The target is a bacterial glutaredoxin.

Target sequence: MKVNVIGSHLCTDTLYALVKLKDKKIEVEFEDISSSFPSLKAFLKARENNPIYNNVKKNGGIGIPFFTLEDGTRTFELDEVLKKIMED

Starting nanobody, numbered sequentially along the chain: QVQLVESGGGVVQAGGSLRLSCAASGSIFGIVIMAWYRQAPGNVRRLVAAIRVSSGRTNYEDSVRGRFTISRDNAENTVSLQMNSLKPEDTAIYYCNVEQLSPSGTEVYSSWGQGTQVTVSS

A model of the two together, with the target as the first chain:
């Protein structure tokens, strides 16, 4: 299973997620918005166009980490990702 | 790693309230999640409530939602659990838990308190 993580190496929640996903027989793709303008631009475009970010924008948050799985799951919740991995 | 000191357990009648407190000290850098778990006799230890340090977002077991409130004091590195409308099925040993990144950001440390007994009599 492949998991895409949009986050930042400056974000404690992102680093925590990356550690918890390590050693889960999964391929993790980390898109670091603090290290790459293409990653940052893609994140900003997604954040503007996706309703899942509505509460984040309302509350003034960044919206990271954000997870996308191959089955189409898109979530801010690491626990949801971990549950899906264990079902495989 | 952190050291966790729990307080506030005890015996209370059904319908009553208790407030648990857990203070984290020592190596407090990188704390990500502070949580309360409970273990009733013959059962596994289960999550009751958790709070994310960075955002203040909370998560609750369904059976306690609306009755229990987890909160955190940033200045003191203390997490509390306000338990209202207590029921006999809330009887358990309650454990404080902290998950913490290593200084390098490459490992997670999980730390536990010694537990505090909560007994709800009918």
């Amino acid at each position: 299973m492949k998991v895409n993580v949009i986050g930042s190496h400056l974000c404690t929640d992102t680093l925590y997620a990356l550690v918890k996903l390590k050693d889960k027989k999964i391929e993790v793709e980390f898109e670091d918005i603090s290290s790459s303008f293409p990653s940052l631009k893609a994140f900003l475009k997604a954040r503007e166009n996706n309703p899942i970010y509505n509460n984040v924008k309302k509350n003034g948050g960044i919206g990271i980490p954000f997870f996308t799985l191959e089955d189409g799951t898109r979530t801010f919740e690491l626990d949801e990702v971990l549950k899906k991995i264990m079902e495989d | 790693q952190v050291q966790l000191v729990e307080s506030g357990g005890g015996v209370v009648q059904a319908g009553g309230s208790l407030r648990l407190s857990c203070a984290a000290s020592g190596s407090i850098f990188g704390i990500v999640i502070m949580a309360w778990y409970r273990q009733a006799p013959g059962n596994v230890r289960r999550l009751v409530a958790a709070i994310r340090v960075s955002s203040g977002r909370t998560n609750y077991e369904d059976s306690v939602r609306g009755r229990f409130t987890i909160s955190r004091d940033n200045a003191e590195n203390t997490v509390s659990l306000q338990m209202n409308s207590l029921k006999p099925e809330d009887t358990a040993i309650y454990y404080c838990n902290v998950e913490q990144l290593s200084p390098s950001g490459t490992e997670v440390y999980s730390s536990w308190g010694q537990g505090t007994q909560v007994t709800v009599s009918s």

All structures and binding outcomes here come from computation, not measurement.

## Design 1

What does I33->V/R52->Y, in the nanobody's CDR1 and CDR2, do to binding?

It is expected to enhance affinity. Binder R52 only grazes the target, whereas Y52 packs against target Y16, a helix residue that V33 also touches, as I33 did. Binder N59 gains a hydrogen bond to target D79, while S54 loses one to D13. The new aromatic contact is a plausible cause, though neither mutation is tested alone. This design becomes the baseline.

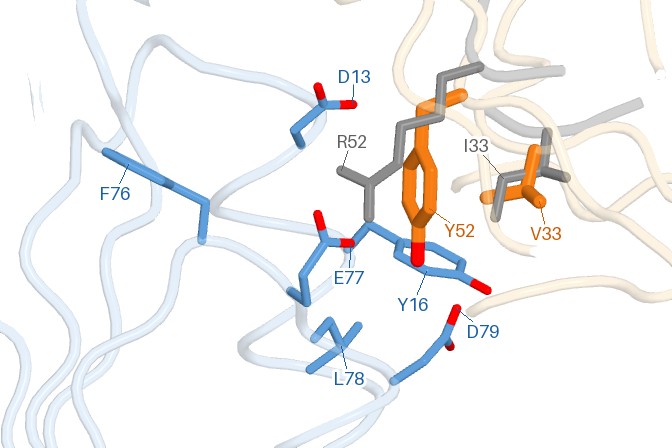
R52->Y and I33->V near target D13, Y16 and F76 to D79, with old side chains gray, new ones orange and target residues blue. Each close-up shows one of several predicted models, with close polar atoms joined by dashes; the text follows the consensus of the predictions, so the two can differ.

## Design 2

How does V33->I/S55->R compare with the baseline?

It is predicted to destabilize the complex greatly, and no reliable binding mode emerges. Isoleucine at 33 packed against target Y16 in the starting design, so suspicion falls on the bulky arginine replacing S55 at the edge of target D13. Both mutations are dropped.

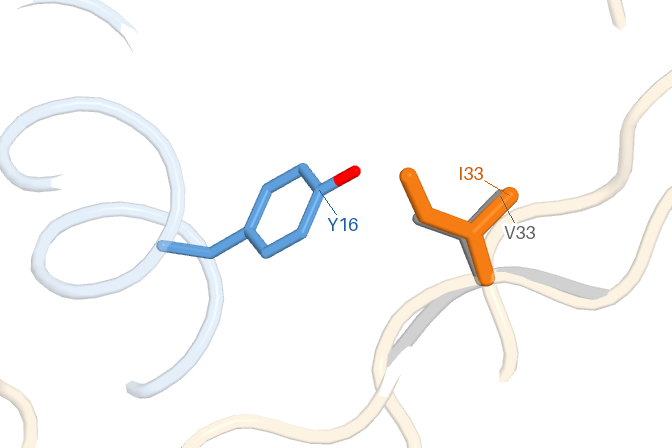
V33->I beside target Y16, overlaid on the earlier pose.

## Design 3

What follows from V32->S/G105->F, in CDR1 and CDR3?

Affinity is expected to fall. S32 still touches target Y16, F105 packs against L15, and binder S55 and the T106 backbone gain hydrogen bonds to D13 and K22. These added contacts do not explain the decline, although serine offers the Y16 ring less nonpolar surface than valine. The baseline stays.

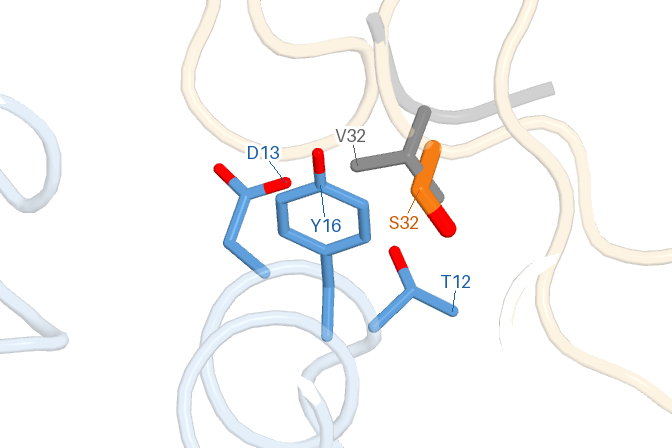
V32->S near target T12, D13 and Y16.

## Design 4

And V33->M/L101->H?

This pair is predicted to destabilize the complex severely, leaving its arrangement uncertain. In the baseline, V33 rests on target Y16, and L101 of CDR3 on T12 and L15 of the same helix. A polar histidine may suit that patch poorly, but the longer methionine could also be responsible. Neither is kept.

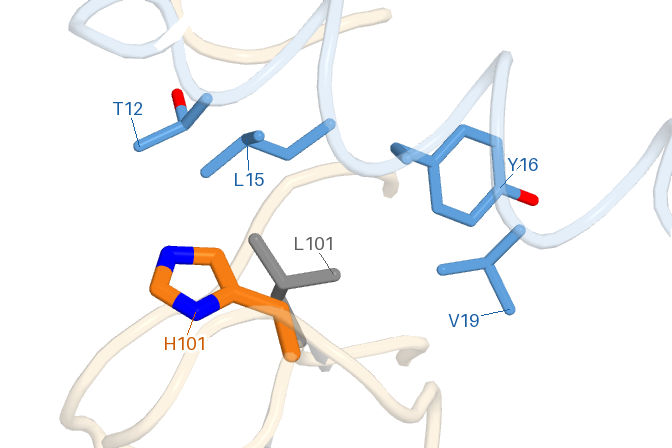
L101->H near target T12, L15, Y16 and V19.

## Design 5

What happens with E99->M/T106->W, both in CDR3?

A large drop in affinity is expected, with no dependable pose. Binder E99 hydrogen-bonds to target Y16 and forms a salt bridge with K20, and methionine cannot replace that carboxylate. Tryptophan also adds bulk where T106 only skims V19 and K22. The baseline is unchanged.

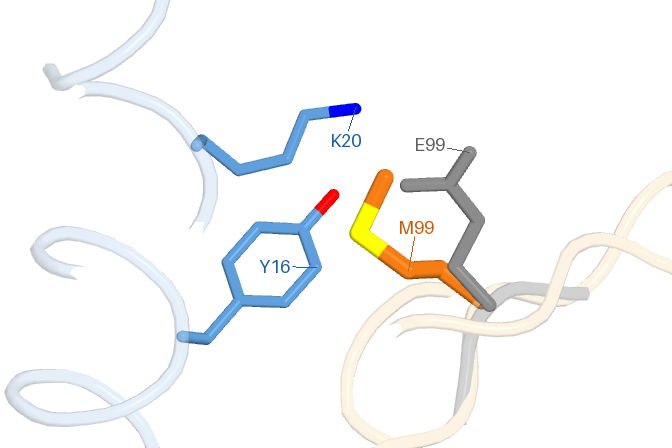
E99->M near target Y16 and K20, overlaid on the earlier pose.

## Design 6

How does S55->E/E99->L fare?

It is expected to reduce affinity sharply, and the nanobody cannot be placed with confidence. Leucine removes the charge facing target K20, while E55 would bring a negative charge near the acidic D13. Both are discarded. Two losses involving E99 suggest that its carboxylate matters, without proving it.

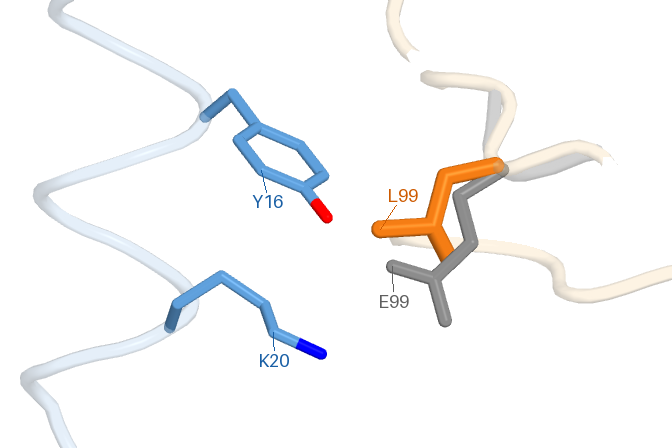
E99->L near target Y16 and K20, overlaid on the earlier pose.

## Design 7

What is the effect of R57->Q/L101->Q, in CDR2 and CDR3?

The complex is predicted to be strongly destabilized, with no trustworthy structure. Glutamine cannot keep the salt bridge from binder R57 to E77 in a target loop, and is more polar than the leucine covering T12 and L15. Either change could be costly, and the baseline stands.

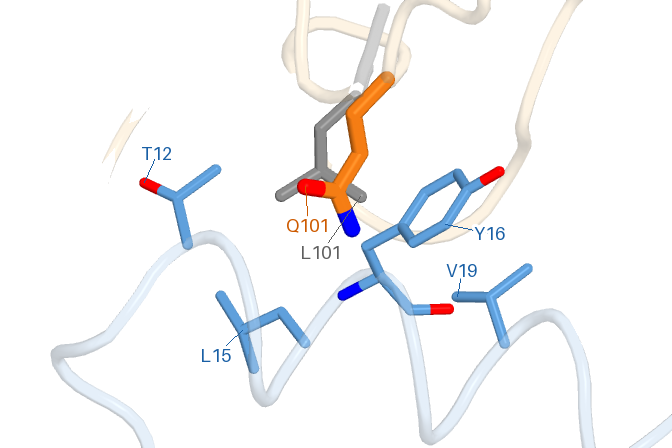
L101->Q near target T12, L15, Y16 and V19.

## Design 8

Where does S55->K/G105->Y leave the nanobody?

It is expected to reduce affinity, and the binding mode is unresolved. Binder S55 lies at the fringe of target D13, and G105 at the fringe of L15 and V19. Larger side chains may crowd these edges, or the loop may need glycine's flexibility. Neither mutation goes forward.

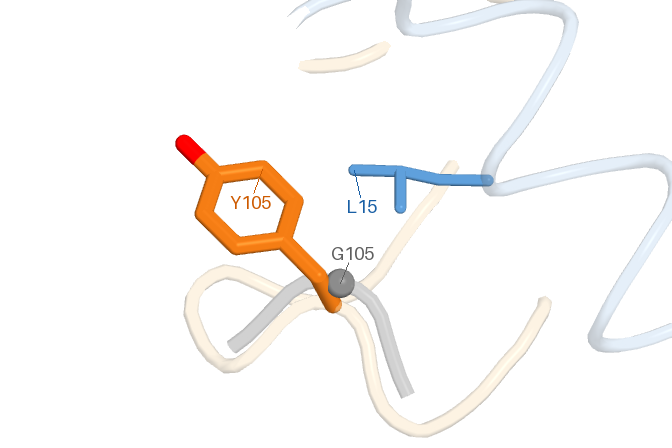
G105->Y beside target L15, overlaid on the earlier pose.

## Design 9

What about V32->M/E107->L?

Severe destabilization of the complex is predicted, and no convincing pose remains. Binder V32 packs against target Y16, where a long, flexible methionine may fit less neatly. E107 only brushes V19, so its contacts say little about its share of the loss. The baseline holds.

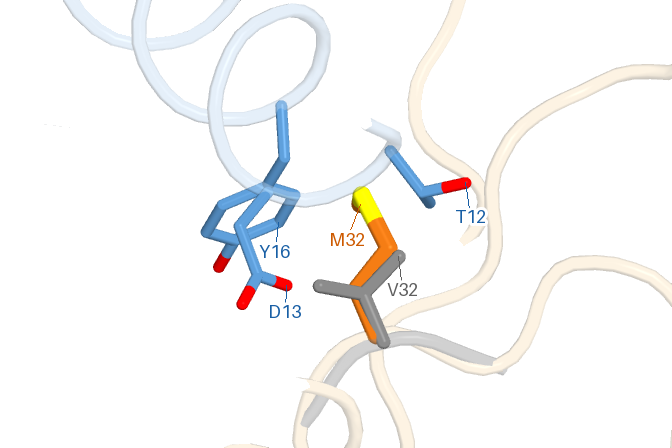
V32->M near target T12, D13 and Y16, overlaid on the earlier pose.

## Design 10

How does the complex respond to R57->F/V108->N?

It is predicted to be much less stable, and its geometry is uncertain. Phenylalanine gives up the salt bridge to target E77. In CDR3, asparagine puts a polar amide where valine covered target Y16 and V19, probably a poor match for that nonpolar surface. Both are set aside.

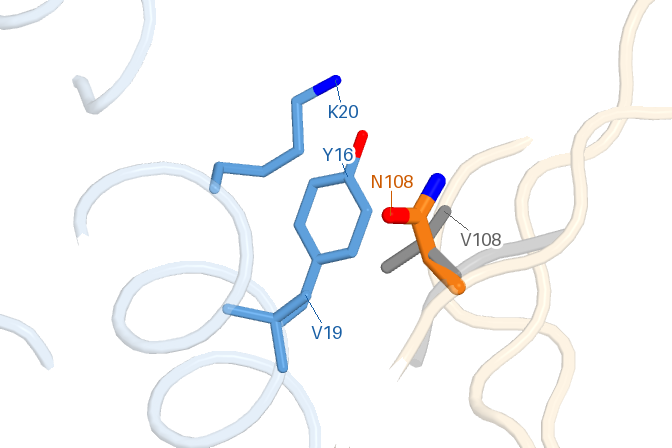
V108->N near target Y16, V19 and K20.

## Design 11

What does R57->K/E107->Q do?

It is expected to reduce affinity greatly, again without a reliable pose. Lysine retains the positive charge that pairs with target E77, and E107 hardly touches the target, so the contacts offer no clear explanation. Arginine's reach and broad guanidinium group may matter. The baseline is retained.

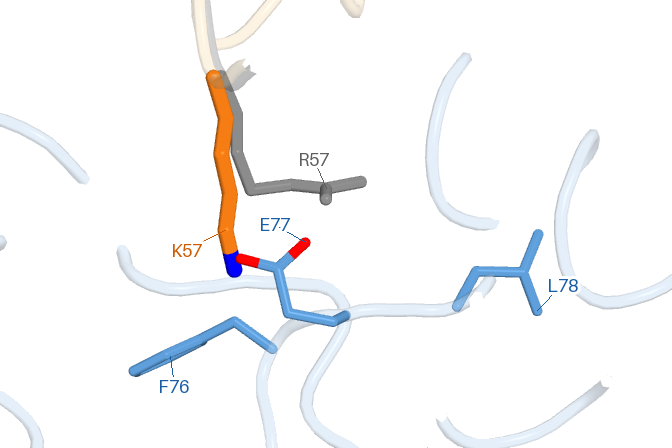
R57->K near target F76, E77 and L78, overlaid on the earlier pose.

## Design 12

What comes of S55->A/L101->G/G105->D?

The trio is predicted to destabilize the complex heavily, with no settled binding mode. Glycine removes the side chain that covered target T12 and L15, and D105 would put a charge near the nonpolar L15 and V19. S55 had little contact to lose. None is adopted.

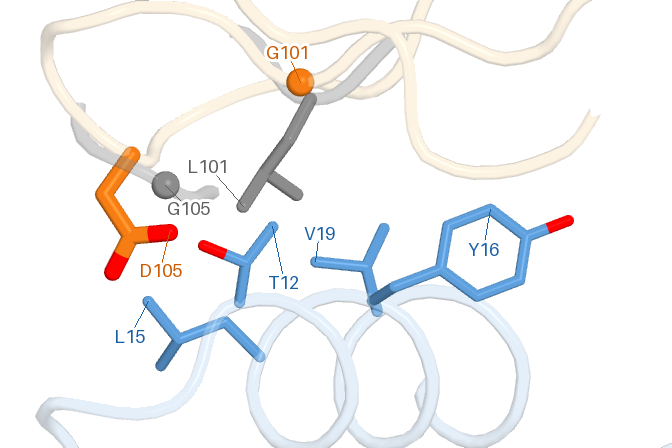
L101->G and G105->D near target T12, L15, Y16 and V19, overlaid on the earlier pose.

## Design 13

How does V32->I/N59->H, in CDR1 and CDR2, compare?

The pair is predicted to stabilize the complex. One carbon larger than valine, I32 reaches target T12 as well as Y16. H59 packs against target D79 without asparagine's hydrogen bond, but binder Y52 now touches and hydrogen-bonds to D79, and D62 forms a salt bridge with target K83. Closer packing on both target helices may explain the gain. This is the new baseline.

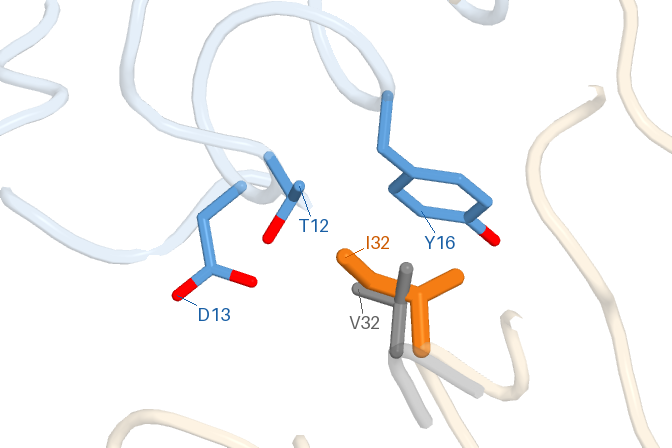
V32->I near target T12, D13 and Y16.

## Design 14

What results from V33->R/V53->T/T106->Q, one in each CDR?

It is expected to enhance affinity greatly. R33 keeps the packing on target Y16 and adds a salt bridge to D79, linking the two helices. Framework L47 also meets D79, although the D62 bridge to K83 disappears. T53 makes no steady contact and Q106 only grazes V19 and K22, so arginine is the likeliest contributor, though it is not isolated. All three enter the baseline.

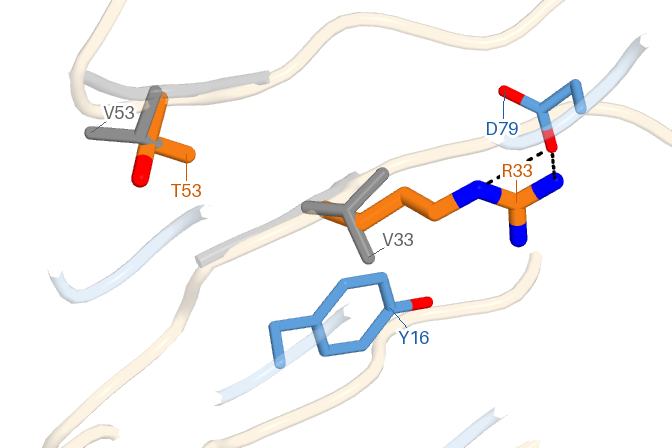
V33->R and V53->T, shown with target Y16 and D79.

## Design 15

What happens with R33->Y/H59->R/Q106->D?

Affinity is expected to drop steeply. Y33 loses the salt bridge to target D79 and scarcely reaches Y16. Binder Y52 loses its Y16 packing and D79 hydrogen bond, and L47 leaves D79, while D106 stays peripheral. New salt bridges from R59 to D79 and R57 to E77, and a hydrogen bond from S54 to D13, apparently cannot compensate. Where the positive charge sits seems to matter, and the baseline stays.

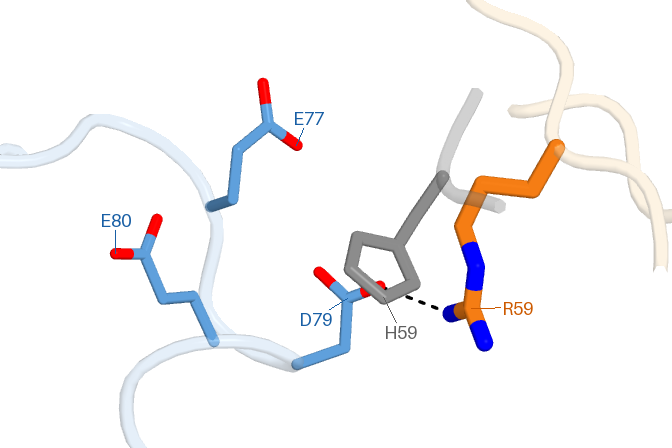
H59->R near target E77, D79 and E80.

## Design 16

And Y52->L/S55->G/L101->Y?

These mutations are predicted to destabilize the complex considerably. L52 packs against target D13 and Y16 but lacks the hydroxyl that bonded to D79, and G55 makes no lasting contact. Y101 packs against L15 and Y16 and hydrogen-bonds to the target backbone at T12 and Y16. Those gains may be outweighed by losing tyrosine's link between the helices at 52. None is kept.

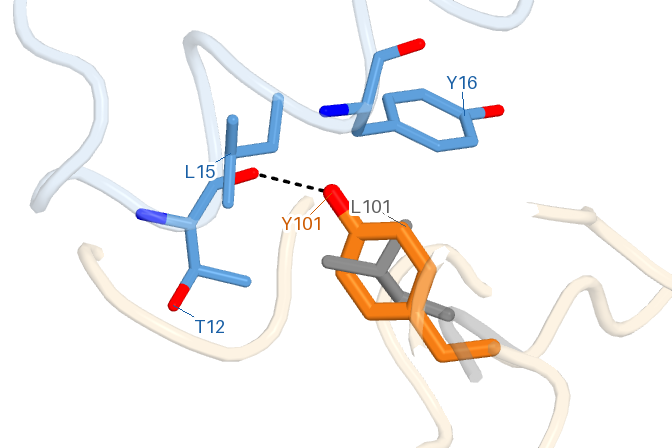
L101->Y near target T12, L15 and Y16.

## Design 17

What is the effect of I32->A/H59->N?

It is expected to reduce affinity substantially. The small A32 touches target Y16 but no longer T12. N59 hydrogen-bonds to D79, where H59 bonded to E77, and binder L47 and Y52 stop packing against D79. Binder S55 gains hydrogen bonds to D13 and R57 a salt bridge to E77, so the loss probably reflects looser packing. The baseline remains.

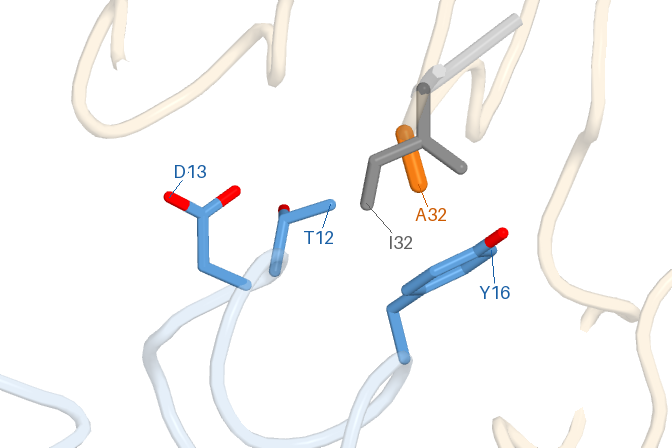
I32->A near target T12, D13 and Y16.

## Design 18

How does R33->Y/Y52->S/L101->P fare?

Strong destabilization of the complex is predicted, with no credible pose. Both binder side chains that span target Y16 and D79 are replaced, and proline removes the leucine over T12 and L15 while constraining CDR3. Their separate costs are unknown, and all are dropped.

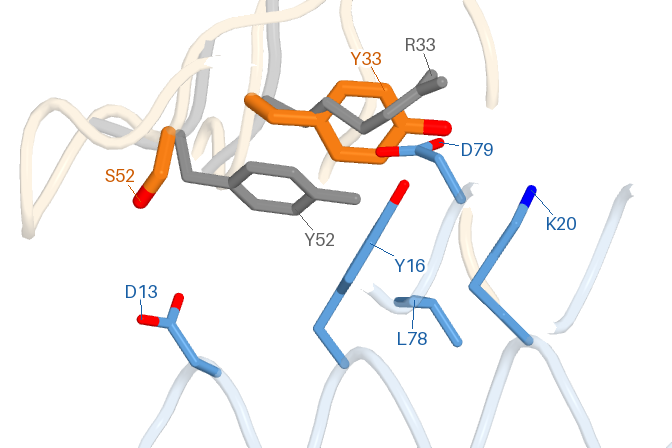
Y52->S and R33->Y near target D13, Y16, K20, L78 and D79, overlaid on the earlier pose.

## What the predictions favor

Design 14 is the best overall, with a confidently modelled interface and much higher expected affinity than the start. It carries V32->I/I33->R/R52->Y/V53->T/N59->H/T106->Q.

Final sequence: QVQLVESGGGVVQAGGSLRLSCAASGSIFGIIRMAWYRQAPGNVRRLVAAIYTSSGRTHYEDSVRGRFTISRDNAENTVSLQMNSLKPEDTAIYYCNVEQLSPSGQEVYSSWGQGTQVTVSS

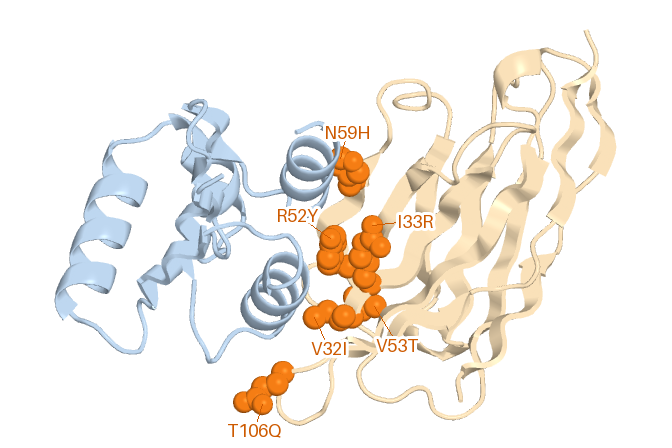
The final complex, with the target pale blue, the binder pale orange and side chains that differ from the start as orange spheres.

The predictions favor a binder that surrounds target Y16 while engaging D79. Arginine at binder position 33 and tyrosine at 52 each touch both, packing against the ring and offering a charge or hydroxyl to the carboxylate. Branched nonpolar side chains cover the Y16 helix: I32 on T12 and Y16, L101 on T12 and L15, and V108 on Y16 and V19. An acidic residue at 99 pairs with Y16 and K20. On the other side, H59 bonds to E77 and joins L47 against D79, while R57 rests on F76.

Since mutations always come in groups, these preferences are inferences. The predictions argue against shrinking 32 or 52, putting tyrosine at 33, removing the charge at 99, replacing R57 or L101, making 108 polar, or enlarging 55 and 105. Extra hydrogen bonds around D13 are not enough when packing on Y16 and D79 suffers.